Designing an antibody Fv against a Streptomyces STAS domain protein

The target is a STAS domain-containing protein from an unclassified Streptomyces, and the sequence used may be just one domain of it. The site covers a helix, the strand beside it and the neighboring loops. All structures and binding outcomes here come from computation rather than measurement.

Target sequence: MLHVTARTGDHVTARLSEDVDLCSTPGLRAVGDRIIDEGCRHHTLDAHDTHRMDDTGITLLITWYSRLEQHGGTLRVIEVQAPSALCSCGSAWTQS

Starting Fv: VH: EVQLVESGGGLVQPGGSLRLSCAASGFTYELFYAHWVRQAPGKGLEWVASIIDFVSRTSYADSVKGRFTISADTSKNTAYLQMNSLRAEDTAVYYCARSRNSKEIIFDEGFGMAYWGQGTLVTVSS VL: DIQMTQSPSSLSASVGDRVTITCRASQSINIYFAWYQQKPGKAPKLLIYSTSNLQSGVPSRFSGSRSGTDFTLTISSLQPEDFATYYCQQQDLLDFIWTFGQGTKVEIK

Binder residues are prefixed H: for the heavy chain and L: for the light chain, while target residues have no prefix. Numbering runs sequentially along each chain rather than following an antibody scheme.

In the starting model, CDR-H3 pairs its backbone with the target around V77 to V80, CDR-H2 lies over M53 to D55, and the light chain meets the helix from I62 to E69. Each candidate is built on the running best, initially this design.

The first candidate combines H:F54Y and H:D108A. Judged against the running best, its predicted hold on the target is neither firmer nor looser. In CDR-H2, tyrosine keeps the ring against M53 and P83 while trading L86 for V80. In CDR-H3, H:D108 only grazes the target, so alanine probably has little to lose. Neither replacement is kept.

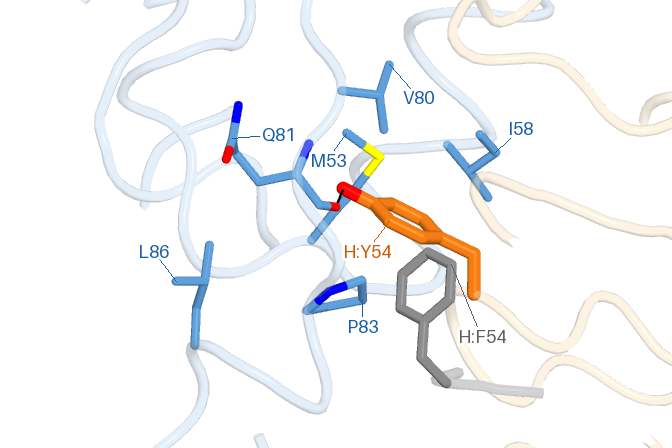
H:F54Y near M53, V80, P83 and L86, with the old side chain gray, the new one orange and target residues blue. These views use one predicted model apiece and draw its polar contacts as dashes; only those that persist from model to model count as bonds in the text.

Next come H:F107K and L:L93I. Introducing them is predicted to lower binding sharply. H:F107 in CDR-H3 sits against L61, I62, Y65, L75 and V77, and L:L93 in CDR-L3 rests on I62. The variant has no reliable pose to inspect. Putting a charge into that hydrophobic patch is the likelier problem, though the two effects cannot be separated.

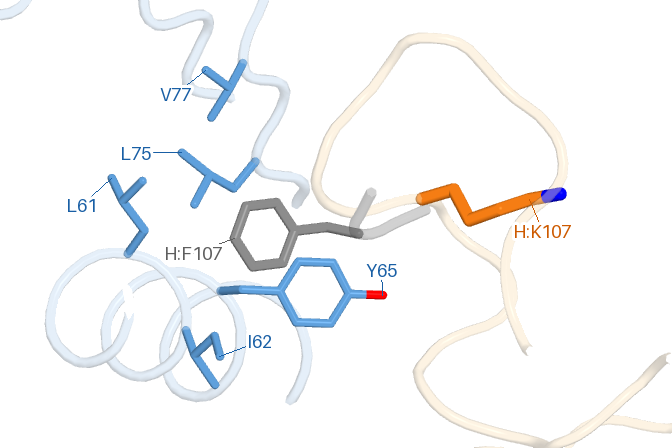
H:F107K with L61, I62, Y65, L75 and V77.

The third candidate carries H:E30D and H:F107I. Against the target, it is expected to perform worse than the running best. H:E30 in CDR-H1 merely brushes A82 and P83, which points suspicion at position 107, although the new pose is uncertain. Isoleucine is hydrophobic but smaller and branched near the backbone, so it may not fill the space as a ring does.

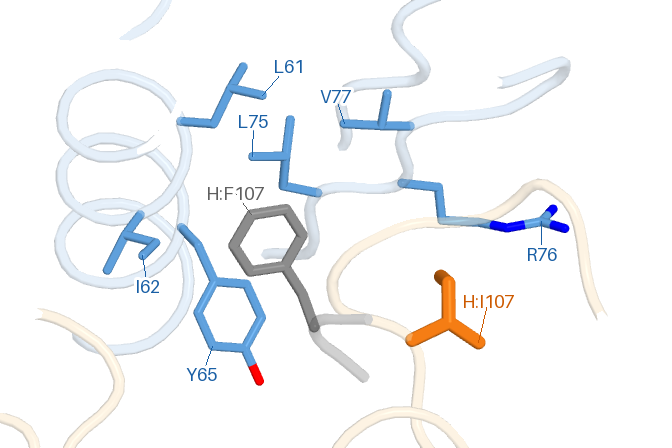
H:F107I among L61, I62, Y65, L75 and V77.

Carrying H:E104R and H:F111G, the binder is predicted to bind far worse than the running best. Both lie in CDR-H3, and no dependable pose emerges. H:E104 forms a salt bridge with R76 and lies against I78, so arginine would turn attraction into repulsion. H:F111 makes no lasting target contact, but glycine there could loosen the loop.

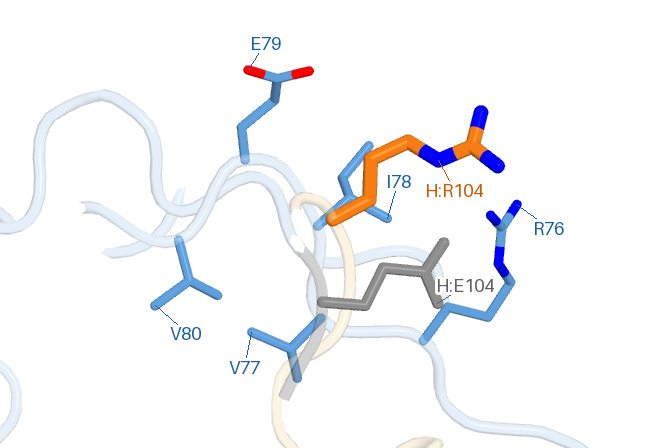
H:E104R, overlaid on the earlier pose, beside R76, I78 and E79.

For the candidate with H:E30T and L:Y32N, the computed association is on par with the running best. Threonine gives up a marginal contact. In CDR-L1, L:Y32 lies against Y65 and E69 and hydrogen bonds to S66, whereas asparagine just skims Y65. The pose shifts, breaking the salt bridges to R76 and E79 but adding hydrogen bonds from H:R57 to T59 and between the H:I106 and V77 backbones. These changes may offset one another, and the starting design stays.

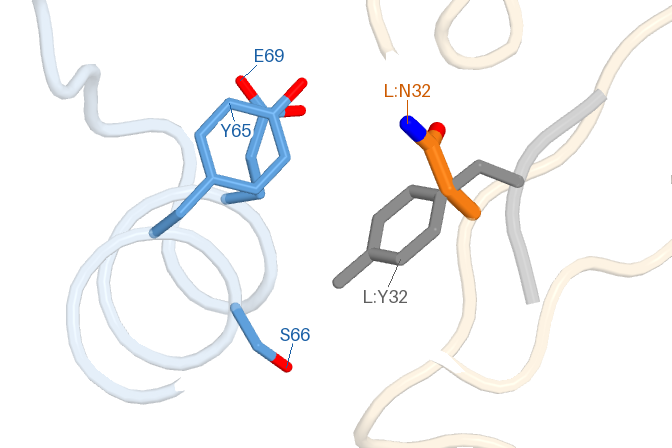
L:Y32N near Y65, S66 and E69.

With H:F111L and L:L93F, the modelled hold is looser than that of the running best. The pose is too uncertain to show why. A rigid ring may fit poorly where L:L93 meets I62, or CDR-H3 may need H:F111 for internal support.

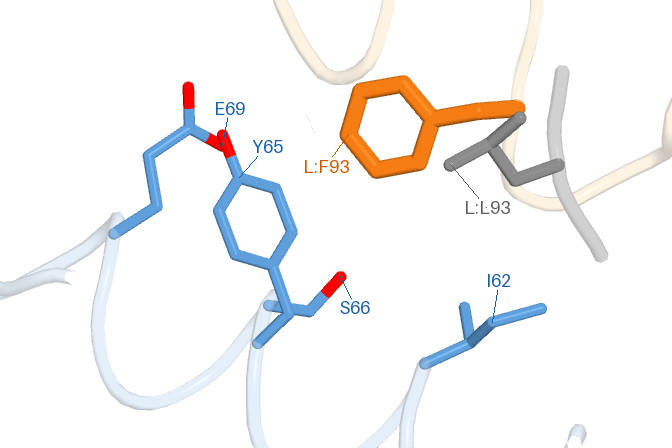
L:L93F near I62, Y65 and S66.

The seventh candidate introduces H:I52F, H:F54Y and L:L94F, which together are expected to raise binding. In CDR-H2, H:F52 settles against I58, which isoleucine hardly reaches, and H:Y54 again covers M53, V80 and P83. In CDR-L3, H:independent of those changes, L:F94 extends the leucine's contact with I62 to T63 and S66. Broader packing plausibly outweighs the lost salt bridge between H:K103 and E79, though no single replacement can take the credit. This becomes the running best.

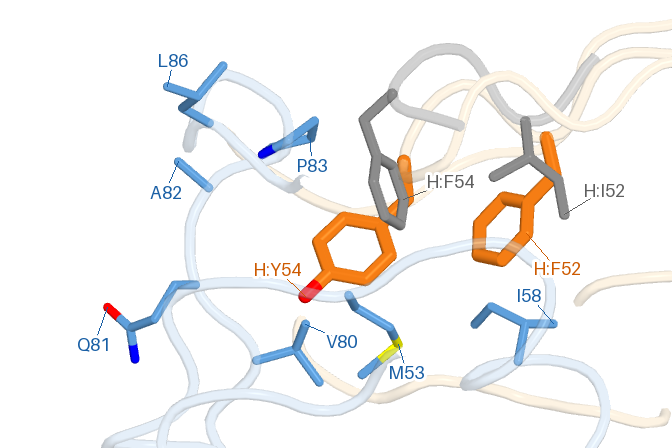
H:F54Y and H:I52F with M53, I58, V80 and P83.

The next candidate pairs H:I106D with L:Y32N and is predicted to perform better than the running best. Position 106 in CDR-H3 has no stable target contact before or after, and L:N32 touches Y65 more lightly than the tyrosine does. Nearby, H:I105 gains contact with I58, but the contacts do not really explain the gain. Both replacements are carried forward.

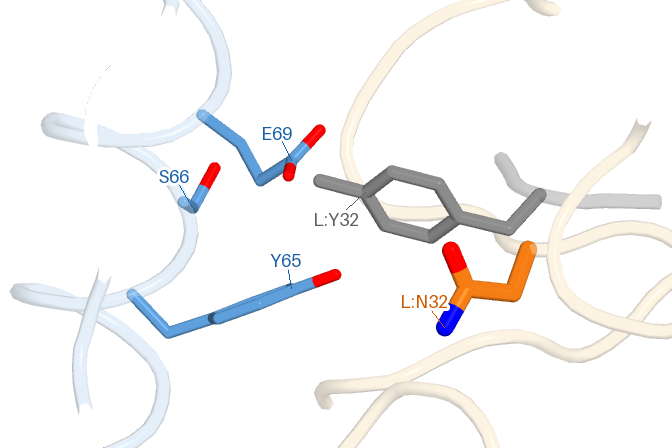
L:Y32N beside Y65, S66 and E69.

Carrying H:L31Q and L:N30Y, the binder is expected to bind worse than the running best. In CDR-H1, glutamine still lies against V80 but offers a polar group to a nonpolar partner. In CDR-L1, tyrosine replaces a hydrogen bond to S66 with simple packing. Either could be the cost, despite a new hydrogen bond from L:N32 to Y65.

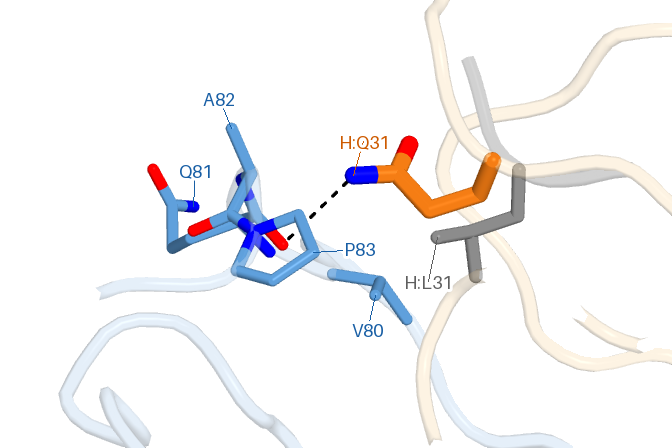
H:L31Q near V80, A82 and P83.

For the candidate with H:E30L and L:F94L, the predicted association matches the running best. H:L30 packs against A82, while the return to leucine at L:94 keeps I62 and gives up T59 and T63. L:N32 again bonds to Y65. Either the ring's extra reach matters little or the gains compensate. The running best is unchanged.

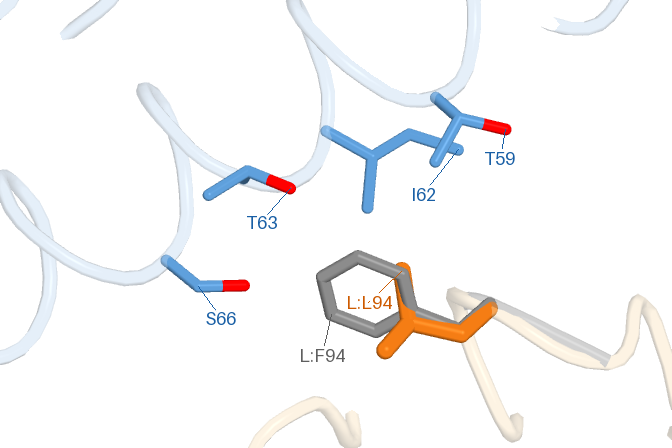
L:F94L with T59, I62, T63 and S66.

The eleventh candidate has H:T28I, H:F52W and L:L93M. Its computed hold is about as firm as that of the running best. Position 28 in CDR-H1 stays off the target, tryptophan keeps the contact with I58, and methionine covers I62 and Y65 as leucine does. H:Y54 adds a hydrogen bond to the Q81 backbone. Similar chemistry seems to do the same job, and none of the three is adopted.

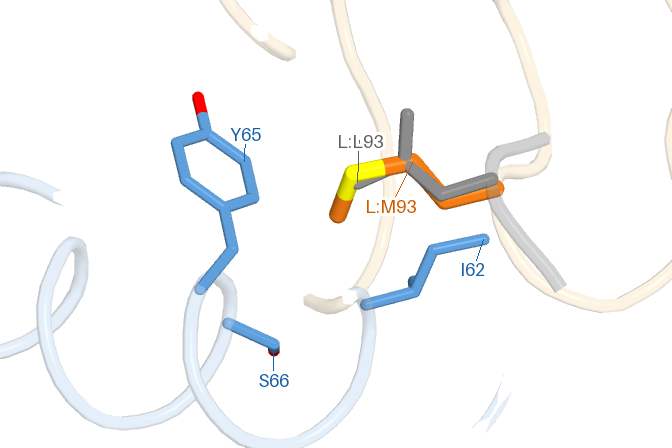
L:L93M next to I62, Y65 and S66.

Introducing H:Y33F and L:I31N is predicted to raise binding. Neither aromatic residue at H:33 in CDR-H1 engages the target. In CDR-L1, L:I31 is also out of steady contact, but L:N31 lies against E69 and makes a hydrogen bond to it involving backbone. L:N32 now packs against and bonds to Y65, and L:F94 reaches S66, although L:N30 loses its bond there. A better fit to this polar end of the helix is a reasonable explanation, with the part played by H:Y33F unknown. This is the new running best.

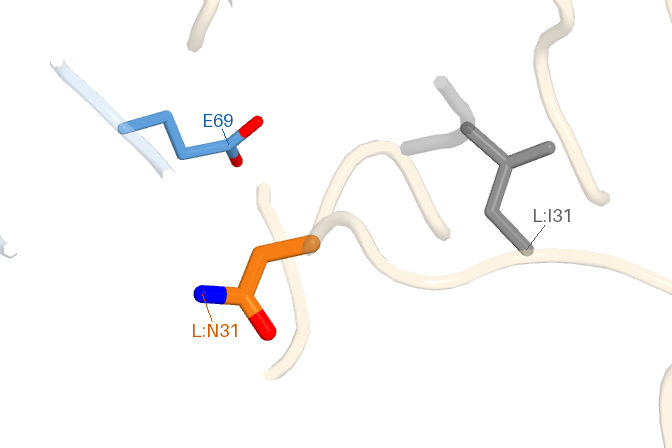
L:I31N beside E69, with the old binder overlaid on the new pose.

The candidate with H:L31F and H:V55T is expected to perform worse than the running best. Phenylalanine loses the leucine's contact with V80. In CDR-H2, H:V55 touches M53, D54 and I58, while threonine keeps only D54 and adds a hydrogen bond to D55. The salt bridge from H:R57 to D55 disappears, as do the hydrogen bonds from L:N31 and L:N32. One new polar contact apparently cannot repay all this.

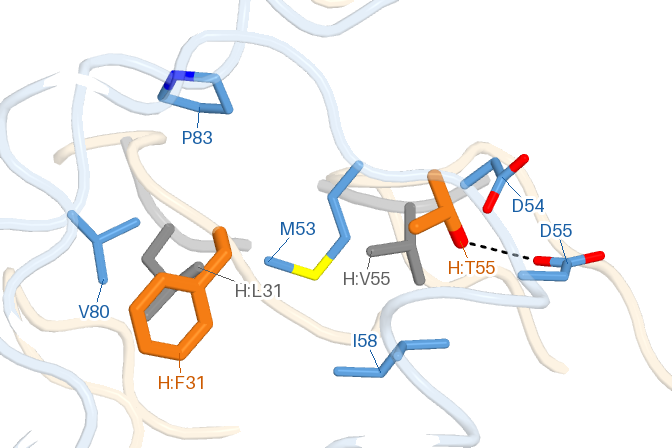
H:V55T and H:L31F with M53, D54, D55, I58 and V80.

Carrying H:E30N and H:D108A, the binder is predicted to bind much like the running best. H:N30 picks up A82. H:D108 by now packs against and hydrogen bonds to Y65, but it also sits near the like-charged E69. Alanine gives up the bond and removes the repulsion, which may roughly cancel. Neither replacement is retained.

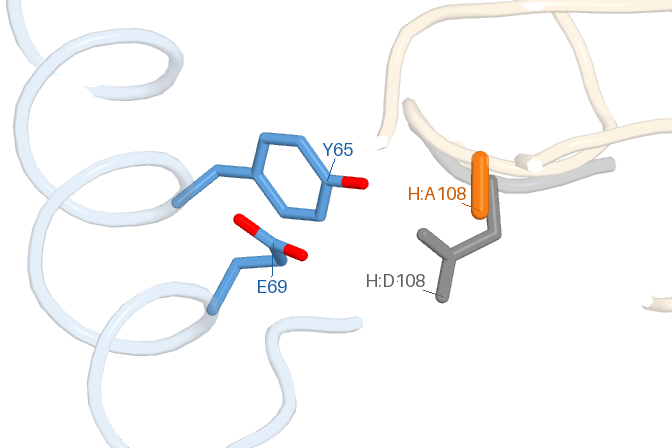
H:D108A near Y65 and E69.

For the candidate with H:Y54V, H:E104R and H:D108I, association is strongly disfavored in the prediction relative to the running best. No trustworthy pose is available. Valine is probably too short to span M53, V80 and P83, arginine again puts a positive charge by R76, and isoleucine cannot make the aspartate's bond to Y65. Both candidates containing H:E104R fare badly, but neither tests it alone.

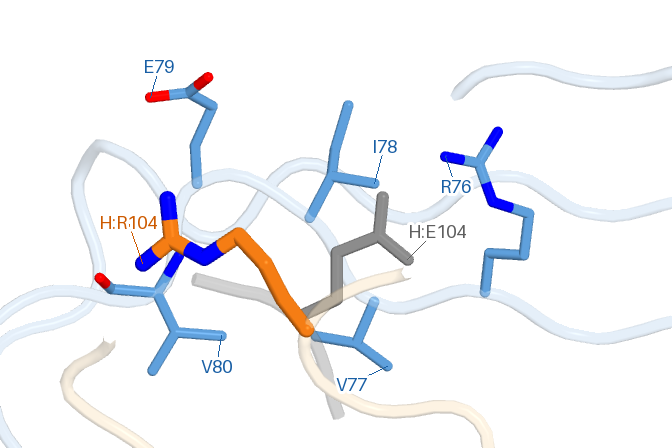
H:E104R, superimposed on the earlier pose, near R76, I78 and E79.

With H:F52Q and H:Y54M, the modelled hold is far looser than that of the running best. Glutamine scarcely reaches I58, and methionine keeps M53 but not V80 or P83. The pose moves: H:F107 gains backbone hydrogen bonds but leaves I58 and I62, and H:D108 loses its bond to Y65. This suggests that packing by CDR-H2 also helps seat CDR-H3.

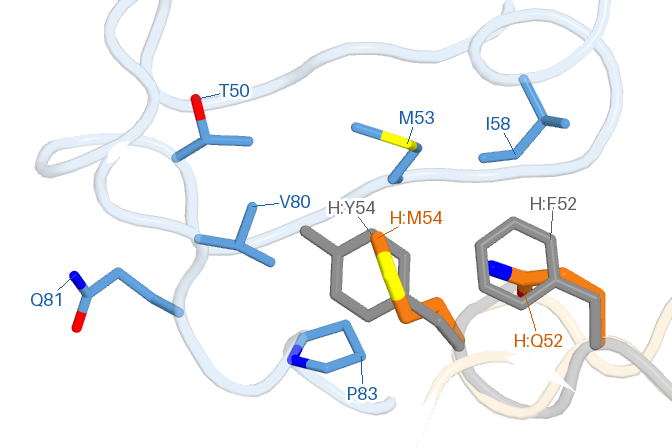
H:Y54M and H:F52Q with M53, I58, V80 and P83.

Introducing H:Y54N, H:R57H and H:I105R is expected to lower binding greatly. With no credible pose, the reasons must be inferred from the old contacts. Asparagine removes the ring over M53, V80 and P83, and histidine is a poor substitute in the CDR-H2 salt bridge with D55. Arginine puts a charge where H:I105 nestles among M53, V77 and V80.

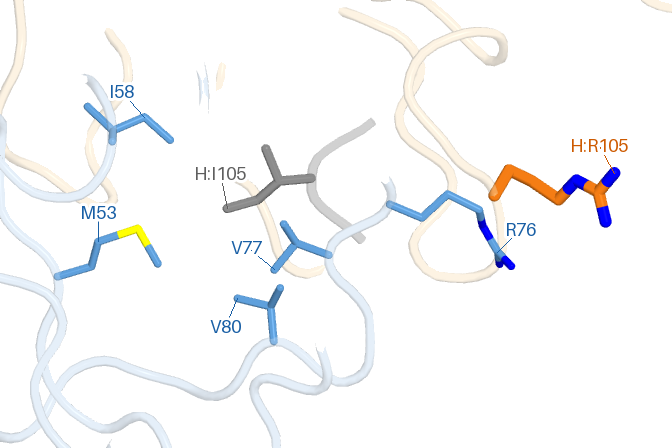
H:I105R, placed on the earlier pose, among M53, I58, V77 and V80.

The best design overall is the twelfth candidate, which carries H:Y33F, H:I52F, H:F54Y, H:I106D, L:I31N, L:Y32N and L:L94F. It is predicted to bind far better than the start, with moderate confidence in the modelled interface.

Final Fv: VH: EVQLVESGGGLVQPGGSLRLSCAASGFTYELFFAHWVRQAPGKGLEWVASIFDYVSRTSYADSVKGRFTISADTSKNTAYLQMNSLRAEDTAVYYCARSRNSKEIDFDEGFGMAYWGQGTLVTVSS VL: DIQMTQSPSSLSASVGDRVTITCRASQSINNNFAWYQQKPGKAPKLLIYSTSNLQSGVPSRFSGSRSGTDFTLTISSLQPEDFATYYCQQQDLFDFIWTFGQGTKVEIK

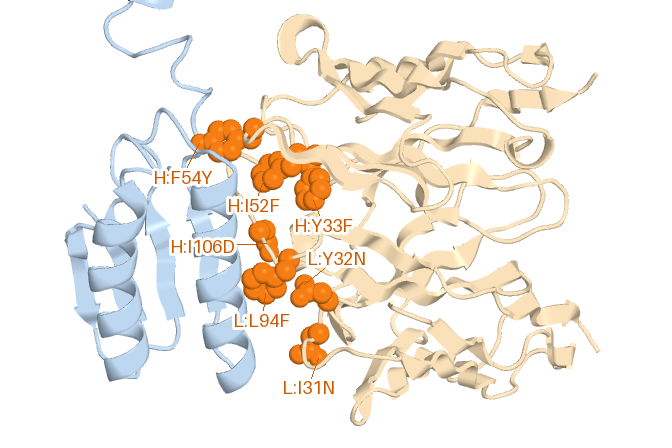
The whole final complex, with the target pale blue, the binder pale orange and side chains that differ from the start as orange spheres.

So what does this target want? The predictions favor a hydrophobic center: phenylalanine at H:107 against I58, L61, I62, Y65 and L75, and isoleucine at H:105 against M53, V77 and V80, with CDR-H3 backbone pairing alongside. They favor aromatic rings at H:52 over I58 and at H:54 over M53, V80 and P83, supported by leucine at H:31 and valine at H:55. Near I62, leucine or methionine suits L:93, and phenylalanine or leucine suits L:94.

At the rim, they favor complementary charges, with H:E104 facing R76, H:R57 facing D55 and H:K103 facing E79, plus asparagines at L:31 and L:32 for E69 and Y65. H:30 appears tolerant, and H:108 accepts alanine. Since replacements always come in groups, each preference is an inference, but the predictions argue against putting charge into the hydrophobic center, giving up the rings at H:52, H:54 or H:107, and placing a positive residue opposite R76.